# Reviewing a minibinder against an HPt domain-containing protein

Target, an HPt domain-containing protein from Candidatus Aminicenantes: MAGKNSTPAPIDRKEALERIGGDAAFLQELLGIYDEDFHNKYDELGKAVEEKDFQVIREAGHYLKGASANLSLPALREAAWKMEQAGQNQDLKAAREALEALEREYRRLKDFLRESG

Starting binder, 94 residues: PSEAERERLREIARLSKKFKEKLADIRSRIYEEYEDEKAKKIAGILERTEAAGLAIAIKLAIKNLKAKGIGPKYIKELEEILKDPEFKLLIELE

Folding the sequences together gives this model.
Amino acid sequence: MAGKNSTPAPIDRKEALERIGGDAAFLQELLGIYDEDFHNKYDELGKAVEEKDFQVIREAGHYLKGASANLSLPALREAAWKMEQAGQNQDLKAAREALEALEREYRRLKDFLRESG
Amino acid sequence: PSEAERERLREIARLSKKFKEKLADIRSRIYEEYEDEKAKKIAGILERTEAAGLAIAIKLAIKNLKAKGIGPKYIKELEEILKDPEFKLLIELE
């Protein structure tokens, strides 16, 4: 294509490593905890969207936004922020779109980490 | 910044300090009870909260204690922090 890169990597690895003194093994352990957190919150969000539980949508979105920011995951942070906003605004359509974005960006993160070892 | 934002930041600082002090106490007691290198590694997780965030650091420490089969009372204390309403408030304010 036209040689433009418009999609950031799923993780800003340089920033993440700088926060923890370059400790790549520790970063891998932290990403393992994030994986567990994402799975649990994603399941919770799926139920909350079905039940129109906007308080849970906002709260779980907020949690994932913070966790994603801590590990320098910009696309997941943005999707989580949209979920939080959907809960705050009681906007079910936005919540469904954010749920799809969360799943897509989480899969992209996992693929990226698997390929880079 | 607004007065509401200043109050939010003050509360974040108060709660963060409170829980960092609780983690420092747990870290010291783990270090005193277990003198080997694995205890030092686990205690080190609890000190690295600024880089990783409090919730993730606590969960990682719990995972390591369980994997090593040590410190059931410290696992309970760390789990109590995760359930603490003030800890949940800190997460919400951040």

The site is mostly helical. Target residues I20, F26, L30, I33, A67 and L71 supply hydrophobic surface, with D23, E29, E36 and D37 as acidic neighbors and R19, R58, H62, Y63 and N70 offering further polar groups. The starting binder meets it with its second, third and fifth helices.

All structures and effects on binding here are computed, not measured. Each step is compared with the incumbent, the best design so far.

## Step 1: L to R at position 60

Put simply, L to R at position 60 is predicted to make the binder stick much less tightly. In the binder's third helix, L60 rests against target F26, E29 and I33. Arginine might in principle pair with E29, but the variant has no reliable bound structure. Crowding a long, charged side chain against F26 and I33 probably costs more than such a pairing could return.

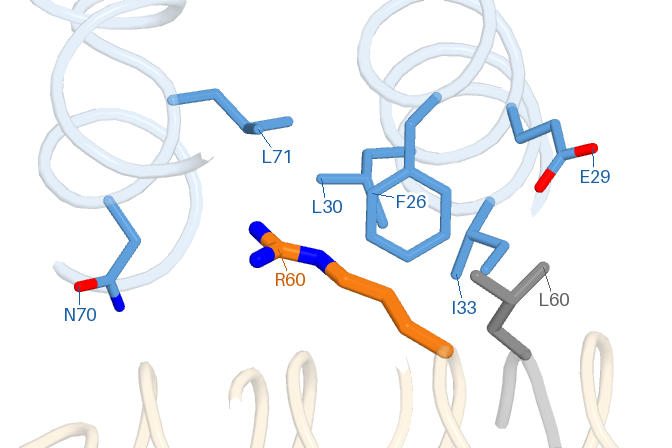
L to R at binder position 60 near target F26, E29 and I33, with the old side chain gray, the new one orange and target residues blue. Dashes in these pictures mark polar contacts in a single prediction; the description keeps to bonds found in a majority of the models.

## Step 2: L to Y at position 60, E to P at position 92

The binder is changed by L to Y at position 60 and E to P at position 92, and severe impairment of binding is predicted. The model cannot place it with confidence. Tyrosine may be too bulky for the leucine's space. Proline may distort the fifth helix, and it removes the charge of E92, which forms a salt bridge with target R58 while its backbone hydrogen-bonds to target H62. Either substitution could be responsible.

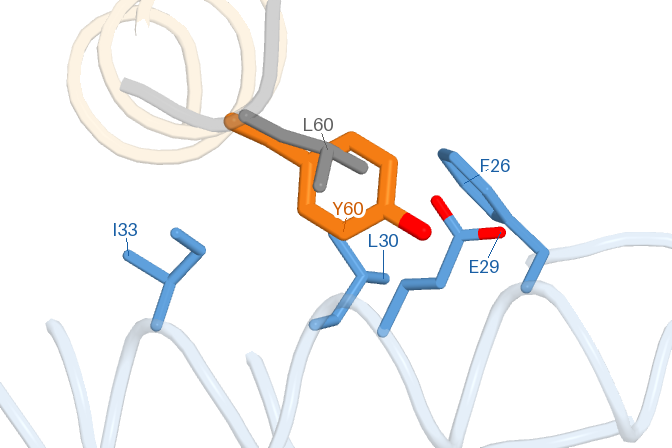
L to Y at binder position 60, laid onto the earlier design's pose, with target F26, E29, L30 and I33.

## Step 3: L to V at position 60, E to S at position 94

If L to V at position 60 and E to S at position 94 are made, the binder is expected to bind far worse. No dependable pose emerges. The binder's terminal E94 only grazes target H62, so suspicion falls on the valine, though it is not tested alone. It is hydrophobic but shorter than leucine, and less comfortable in a helix.

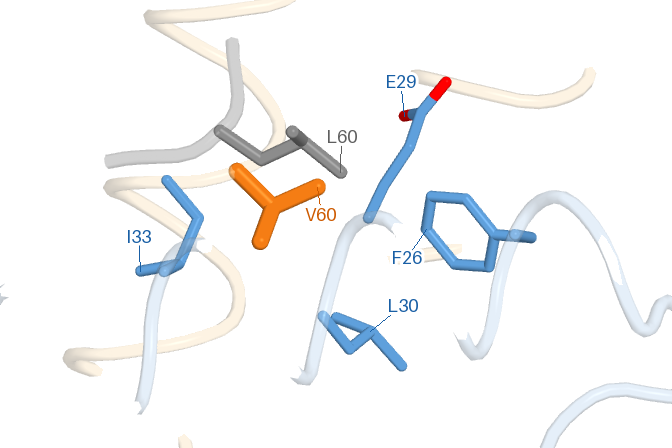
L to V at binder position 60, with target F26, E29, L30 and I33.

## Step 4: A to S at position 51

After A to S at position 51, the binder likely binds more loosely, by the model's estimate. A51, in its third helix, brushes target R19, while serine makes no lasting contact. So small a change hardly explains the result, although serine's weaker preference for helices may contribute.

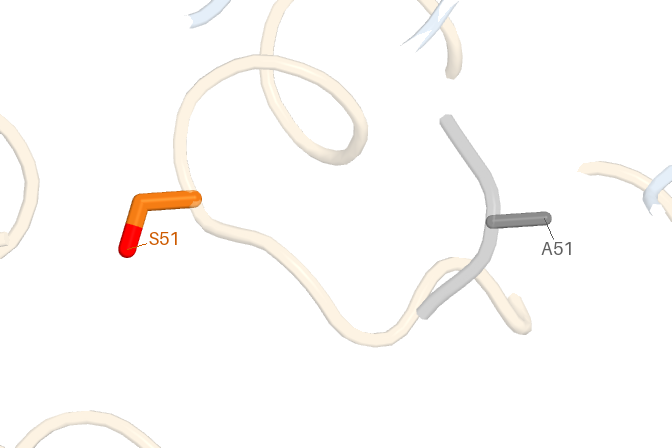
A to S at binder position 51, with the old binder laid onto the new pose and no target residue near enough to draw.

## Step 5: T to F at position 49, E to G at position 50

Were the binder to take on T to F at position 49 and E to G at position 50, the predicted result would be a large improvement in binding. Both positions lie in the loop between its second and third helices, and neither original residue holds a contact. F49 now lies against target R19, I20 and N70, and the backbone of G50 hydrogen-bonds to N70. Nearby, binder I42 gains contact with target F26, I45 with target I20, and R48 with target R19.

The aromatic ring plausibly covers I20 and the hydrocarbon stem of R19, while glycine may let the loop turn closer. The two arrive together, so neither takes sole credit. This variant becomes the incumbent.

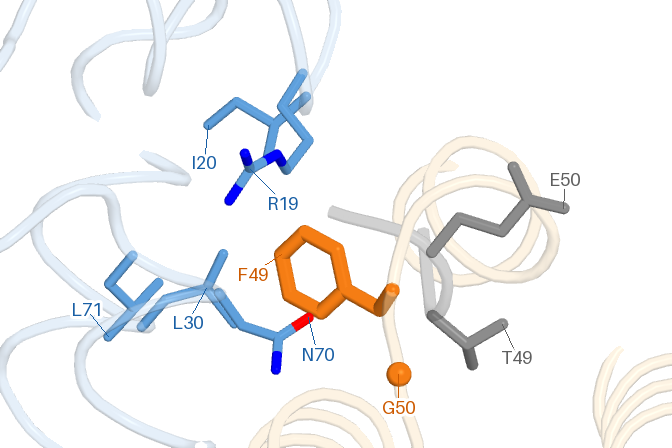
T to F at binder position 49 and E to G at position 50, with the old binder laid onto the new pose, near target R19, I20 and N70.

## Step 6: L to D at position 60, K to P at position 63

Incorporating L to D at position 60 and K to P at position 63 is predicted to reduce affinity sharply. D60 abandons the leucine's contacts with target F26, L30 and I33 and puts a negative charge beside target E29. P63 loses the lysine's salt bridge to target E36 and may kink the third helix. Binder I42 also leaves target F26. Lost packing, repulsion and backbone strain could all contribute.

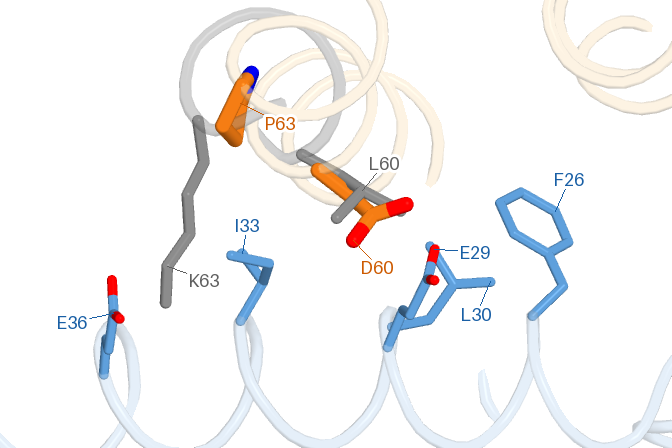
L to D at binder position 60 and K to P at position 63, with target F26, E29, I33 and E36.

## Step 7: G to E at position 44

G to E at position 44 leaves the binder sticking about as before in the prediction. Neither residue engages the target from this spot in the second helix, which probably explains why an added charge is tolerated. The incumbent keeps glycine.

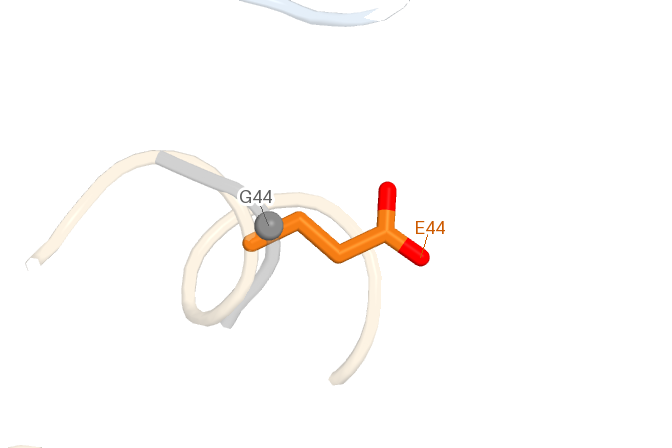
G to E at binder position 44, with no target residue near enough to draw.

## Step 8: K to R at position 41

The binder is changed by K to R at position 41, with essentially no net effect on computed binding. K41, in the second helix, lies against target F26 and forms a salt bridge with target D23. Arginine keeps the F26 contact and pairs with target E29 instead, apparently an even trade. Lysine stays.

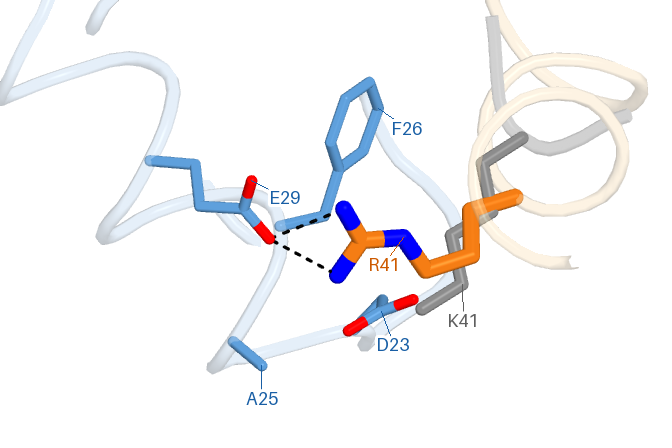
K to R at binder position 41, with target D23, F26 and E29.

## Step 9: A to R at position 52, E to R at position 92

With A to R at position 52 and E to R at position 92, the binder is expected to bind much worse. Its placement becomes uncertain. A52, in the third helix, nestles against target Y63, G66 and A67, where arginine probably cannot fit. Reversing the charge at position 92 could relieve repulsion from target E59, but turns the salt bridge partner of target R58 into a like charge. The two effects cannot be separated.

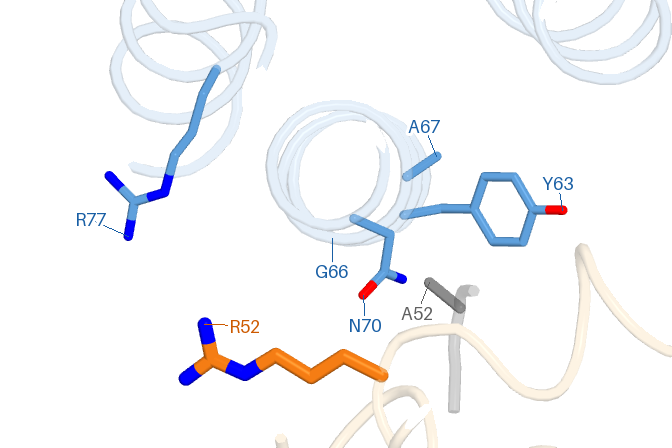
A to R at binder position 52, with target Y63, G66 and A67.

## Step 10: K to R at position 38, E to Q at position 94

After K to R at position 38 and E to Q at position 94, modelled binding is far looser, and no convincing complex forms. K38, in the binder's second helix, has a salt bridge to target E29 that arginine could in principle keep, and E94 scarcely reaches target H62. The contacts do not explain so large a loss from such conservative substitutions.

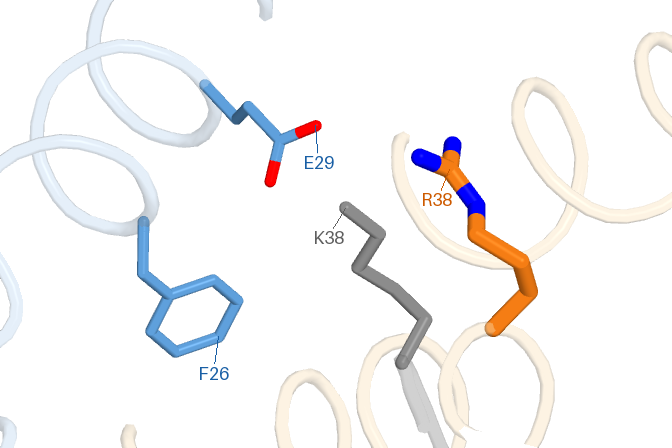
K to R at binder position 38, laid onto the earlier design's pose, with target F26 and E29.

## Step 11: K to L at position 38, G to E at position 50

Were the binder to take on K to L at position 38 and G to E at position 50, a loss of binding would be expected. L38 gives up the salt bridge to target E29 and finds no replacement. Binder I42 also slips off target F26, and binder I56 off target L30. The restored E50 keeps the backbone hydrogen bond to target N70, so that bond does not require glycine. The missing salt bridge is a plausible cause, but a less flexible loop may matter too.

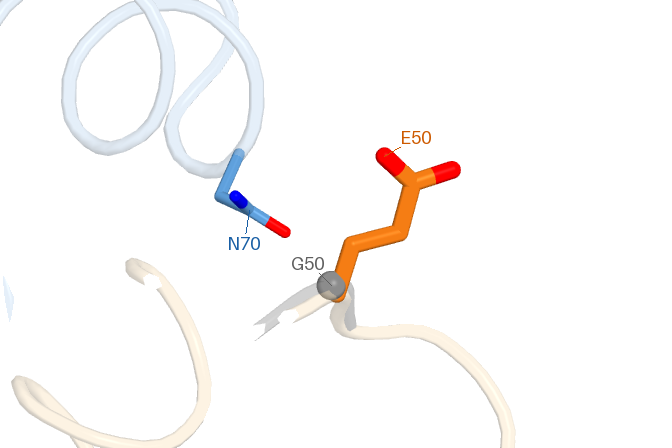
G to E at binder position 50, with target N70.

## Step 12: K to R at position 41, L to K at position 60

Incorporating K to R at position 41 and L to K at position 60 greatly reduces predicted affinity and leaves no trustworthy pose. R41 alone is neutral in step 8, which points to K60. Every variant replacing the leucine fares badly, though most carry a second substitution. This suggests that the surface formed by target F26, L30 and I33 selects for both hydrophobicity and shape.

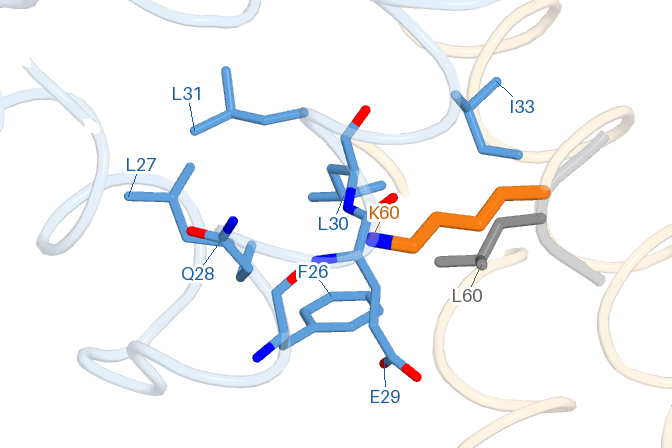
L to K at binder position 60, laid onto the earlier design's pose, with target F26, E29, L30 and I33.

## Step 13: I to T at position 56

Put simply, I to T at position 56 makes the modelled binder stick far less tightly. From the third helix, I56 reaches target L30, I33 and A67, whereas threonine keeps only I33. Binder F49 also loses target R19 and I20. A smaller, polar side chain probably underfills this hydrophobic center and unsettles the loop as well.

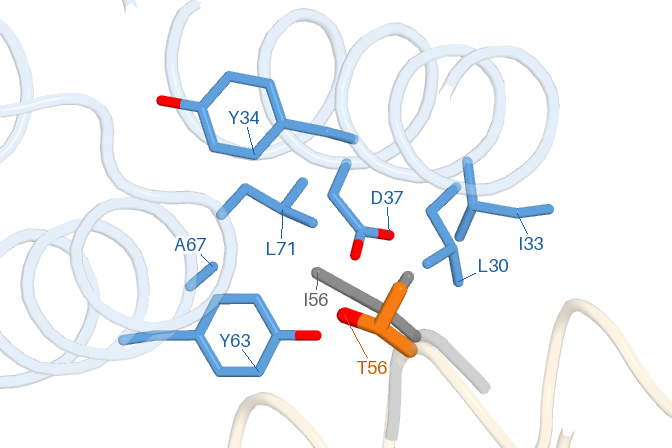
I to T at binder position 56, with target L30, I33, A67 and L71.

## Step 14: I to V at position 91

If I to V at position 91 is made, the binder is predicted to bind about equally well. Valine loses the isoleucine's contact with target Y63 but preserves the backbone hydrogen bond from the fifth helix to target H62. That side-chain contact therefore seems dispensable. The incumbent keeps isoleucine.

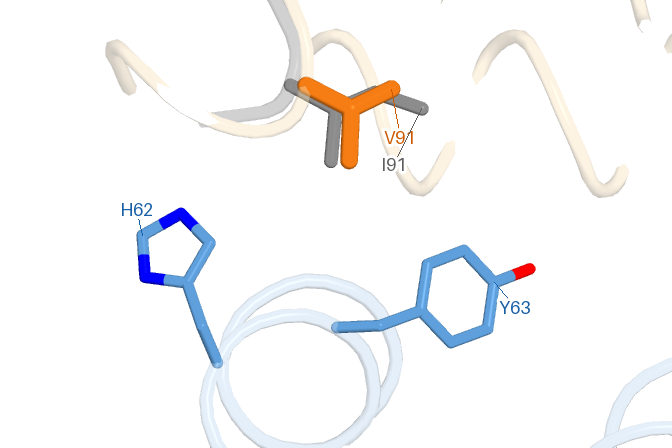
I to V at binder position 91, with target H62 and Y63.

## Step 15: A to Y at position 55, I to R at position 91

The binder is changed by A to Y at position 55 and I to R at position 91, and computed binding is heavily impaired. The model settles on no clear arrangement. Both original residues adjoin target Y63, with A55 just reaching it from the third helix. A rigid ring and a long, charged side chain may crowd that area, but neither is tested alone.

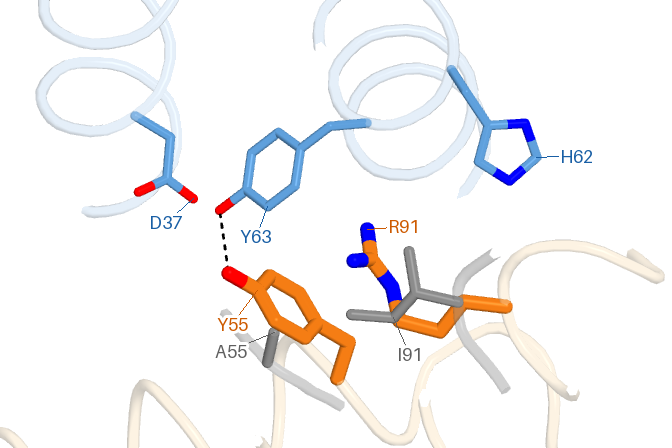
A to Y at binder position 55 and I to R at position 91, with target D37, H62 and Y63.

## Step 16: R to H at position 27

After R to H at position 27, the binder is predicted to bind tighter. Neither residue makes a persistent target contact from the first helix, and the only other change noted is that binder I56 loses touch with target L30. The contacts do not explain the gain, which may arise indirectly through the binder's fold. This variant becomes the incumbent.

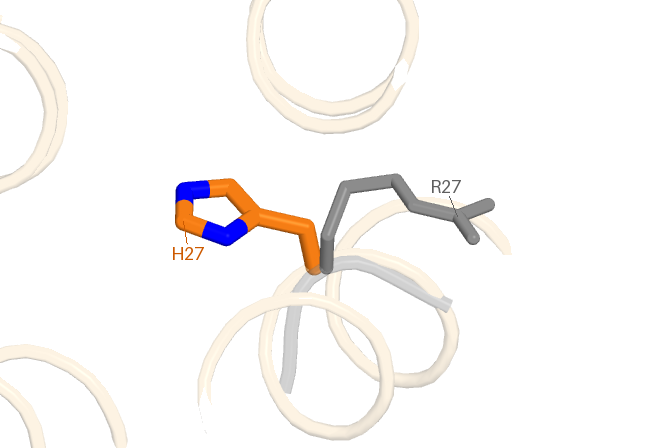
R to H at binder position 27, with no target residue near enough to draw.

## Step 17: A to M at position 55

Were the binder to take on A to M at position 55, little change in binding would be expected. Both residues lie against target Y63. Flexible methionine seems to find room without adding anything useful, so size alone is no bar here. Alanine stays.

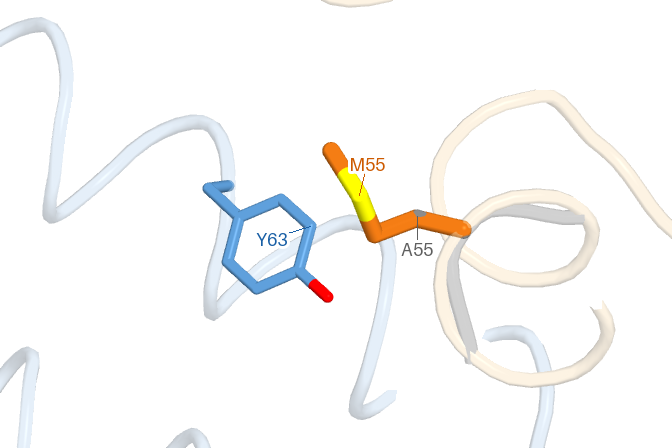
A to M at binder position 55, with target Y63.

## The resulting design

The best design is the incumbent from step 16, carrying T to F at position 49, E to G at position 50 and R to H at position 27. Its interface is confidently modelled, and it is predicted to bind far better than the starting binder.

Final sequence: PSEAERERLREIARLSKKFKEKLADIHSRIYEEYEDEKAKKIAGILERFGAAGLAIAIKLAIKNLKAKGIGPKYIKELEEILKDPEFKLLIELE

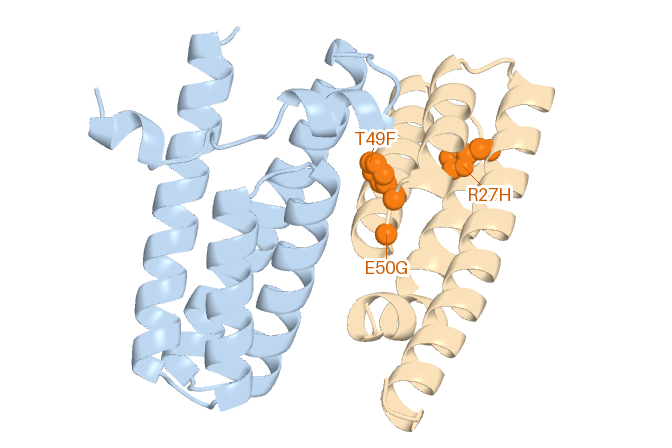
The whole final complex, with the target pale blue, the binder pale orange and side chains that differ from the start as orange spheres.

## What the target wants

The predictions favor a closely fitted hydrophobic center: binder L60 against target F26, L30 and I33, and binder I56 against target I33, A67 and L71. Binder I42 and I45 add cover over target F26, and the loop does best with aromatic F49 over target R19 and I20, accompanied by G50. Alanine is favored over serine at binder position 51, and a small residue looks safest at 52. Histidine is preferred to arginine at 27, for unclear reasons.

Around that center, the favored design matches charges. Binder K38, K41, K59 and K63 meet target E29, D23, D37 and E36 respectively, and binder E92 meets target R58. Backbone hydrogen bonds to target N70 and H62 hold the edges. Binder positions 41, 44, 55 and 91 tolerate arginine, glutamate, methionine and valine respectively, without predicted gain.

The predictions argue against charged or polar residues at binder positions 56 and 60, and against reshaping L60. More tentatively, since the evidence comes from paired substitutions, they discourage replacing K38 or E92, putting proline in the contacting helices, and crowding target Y63 with arginine or tyrosine.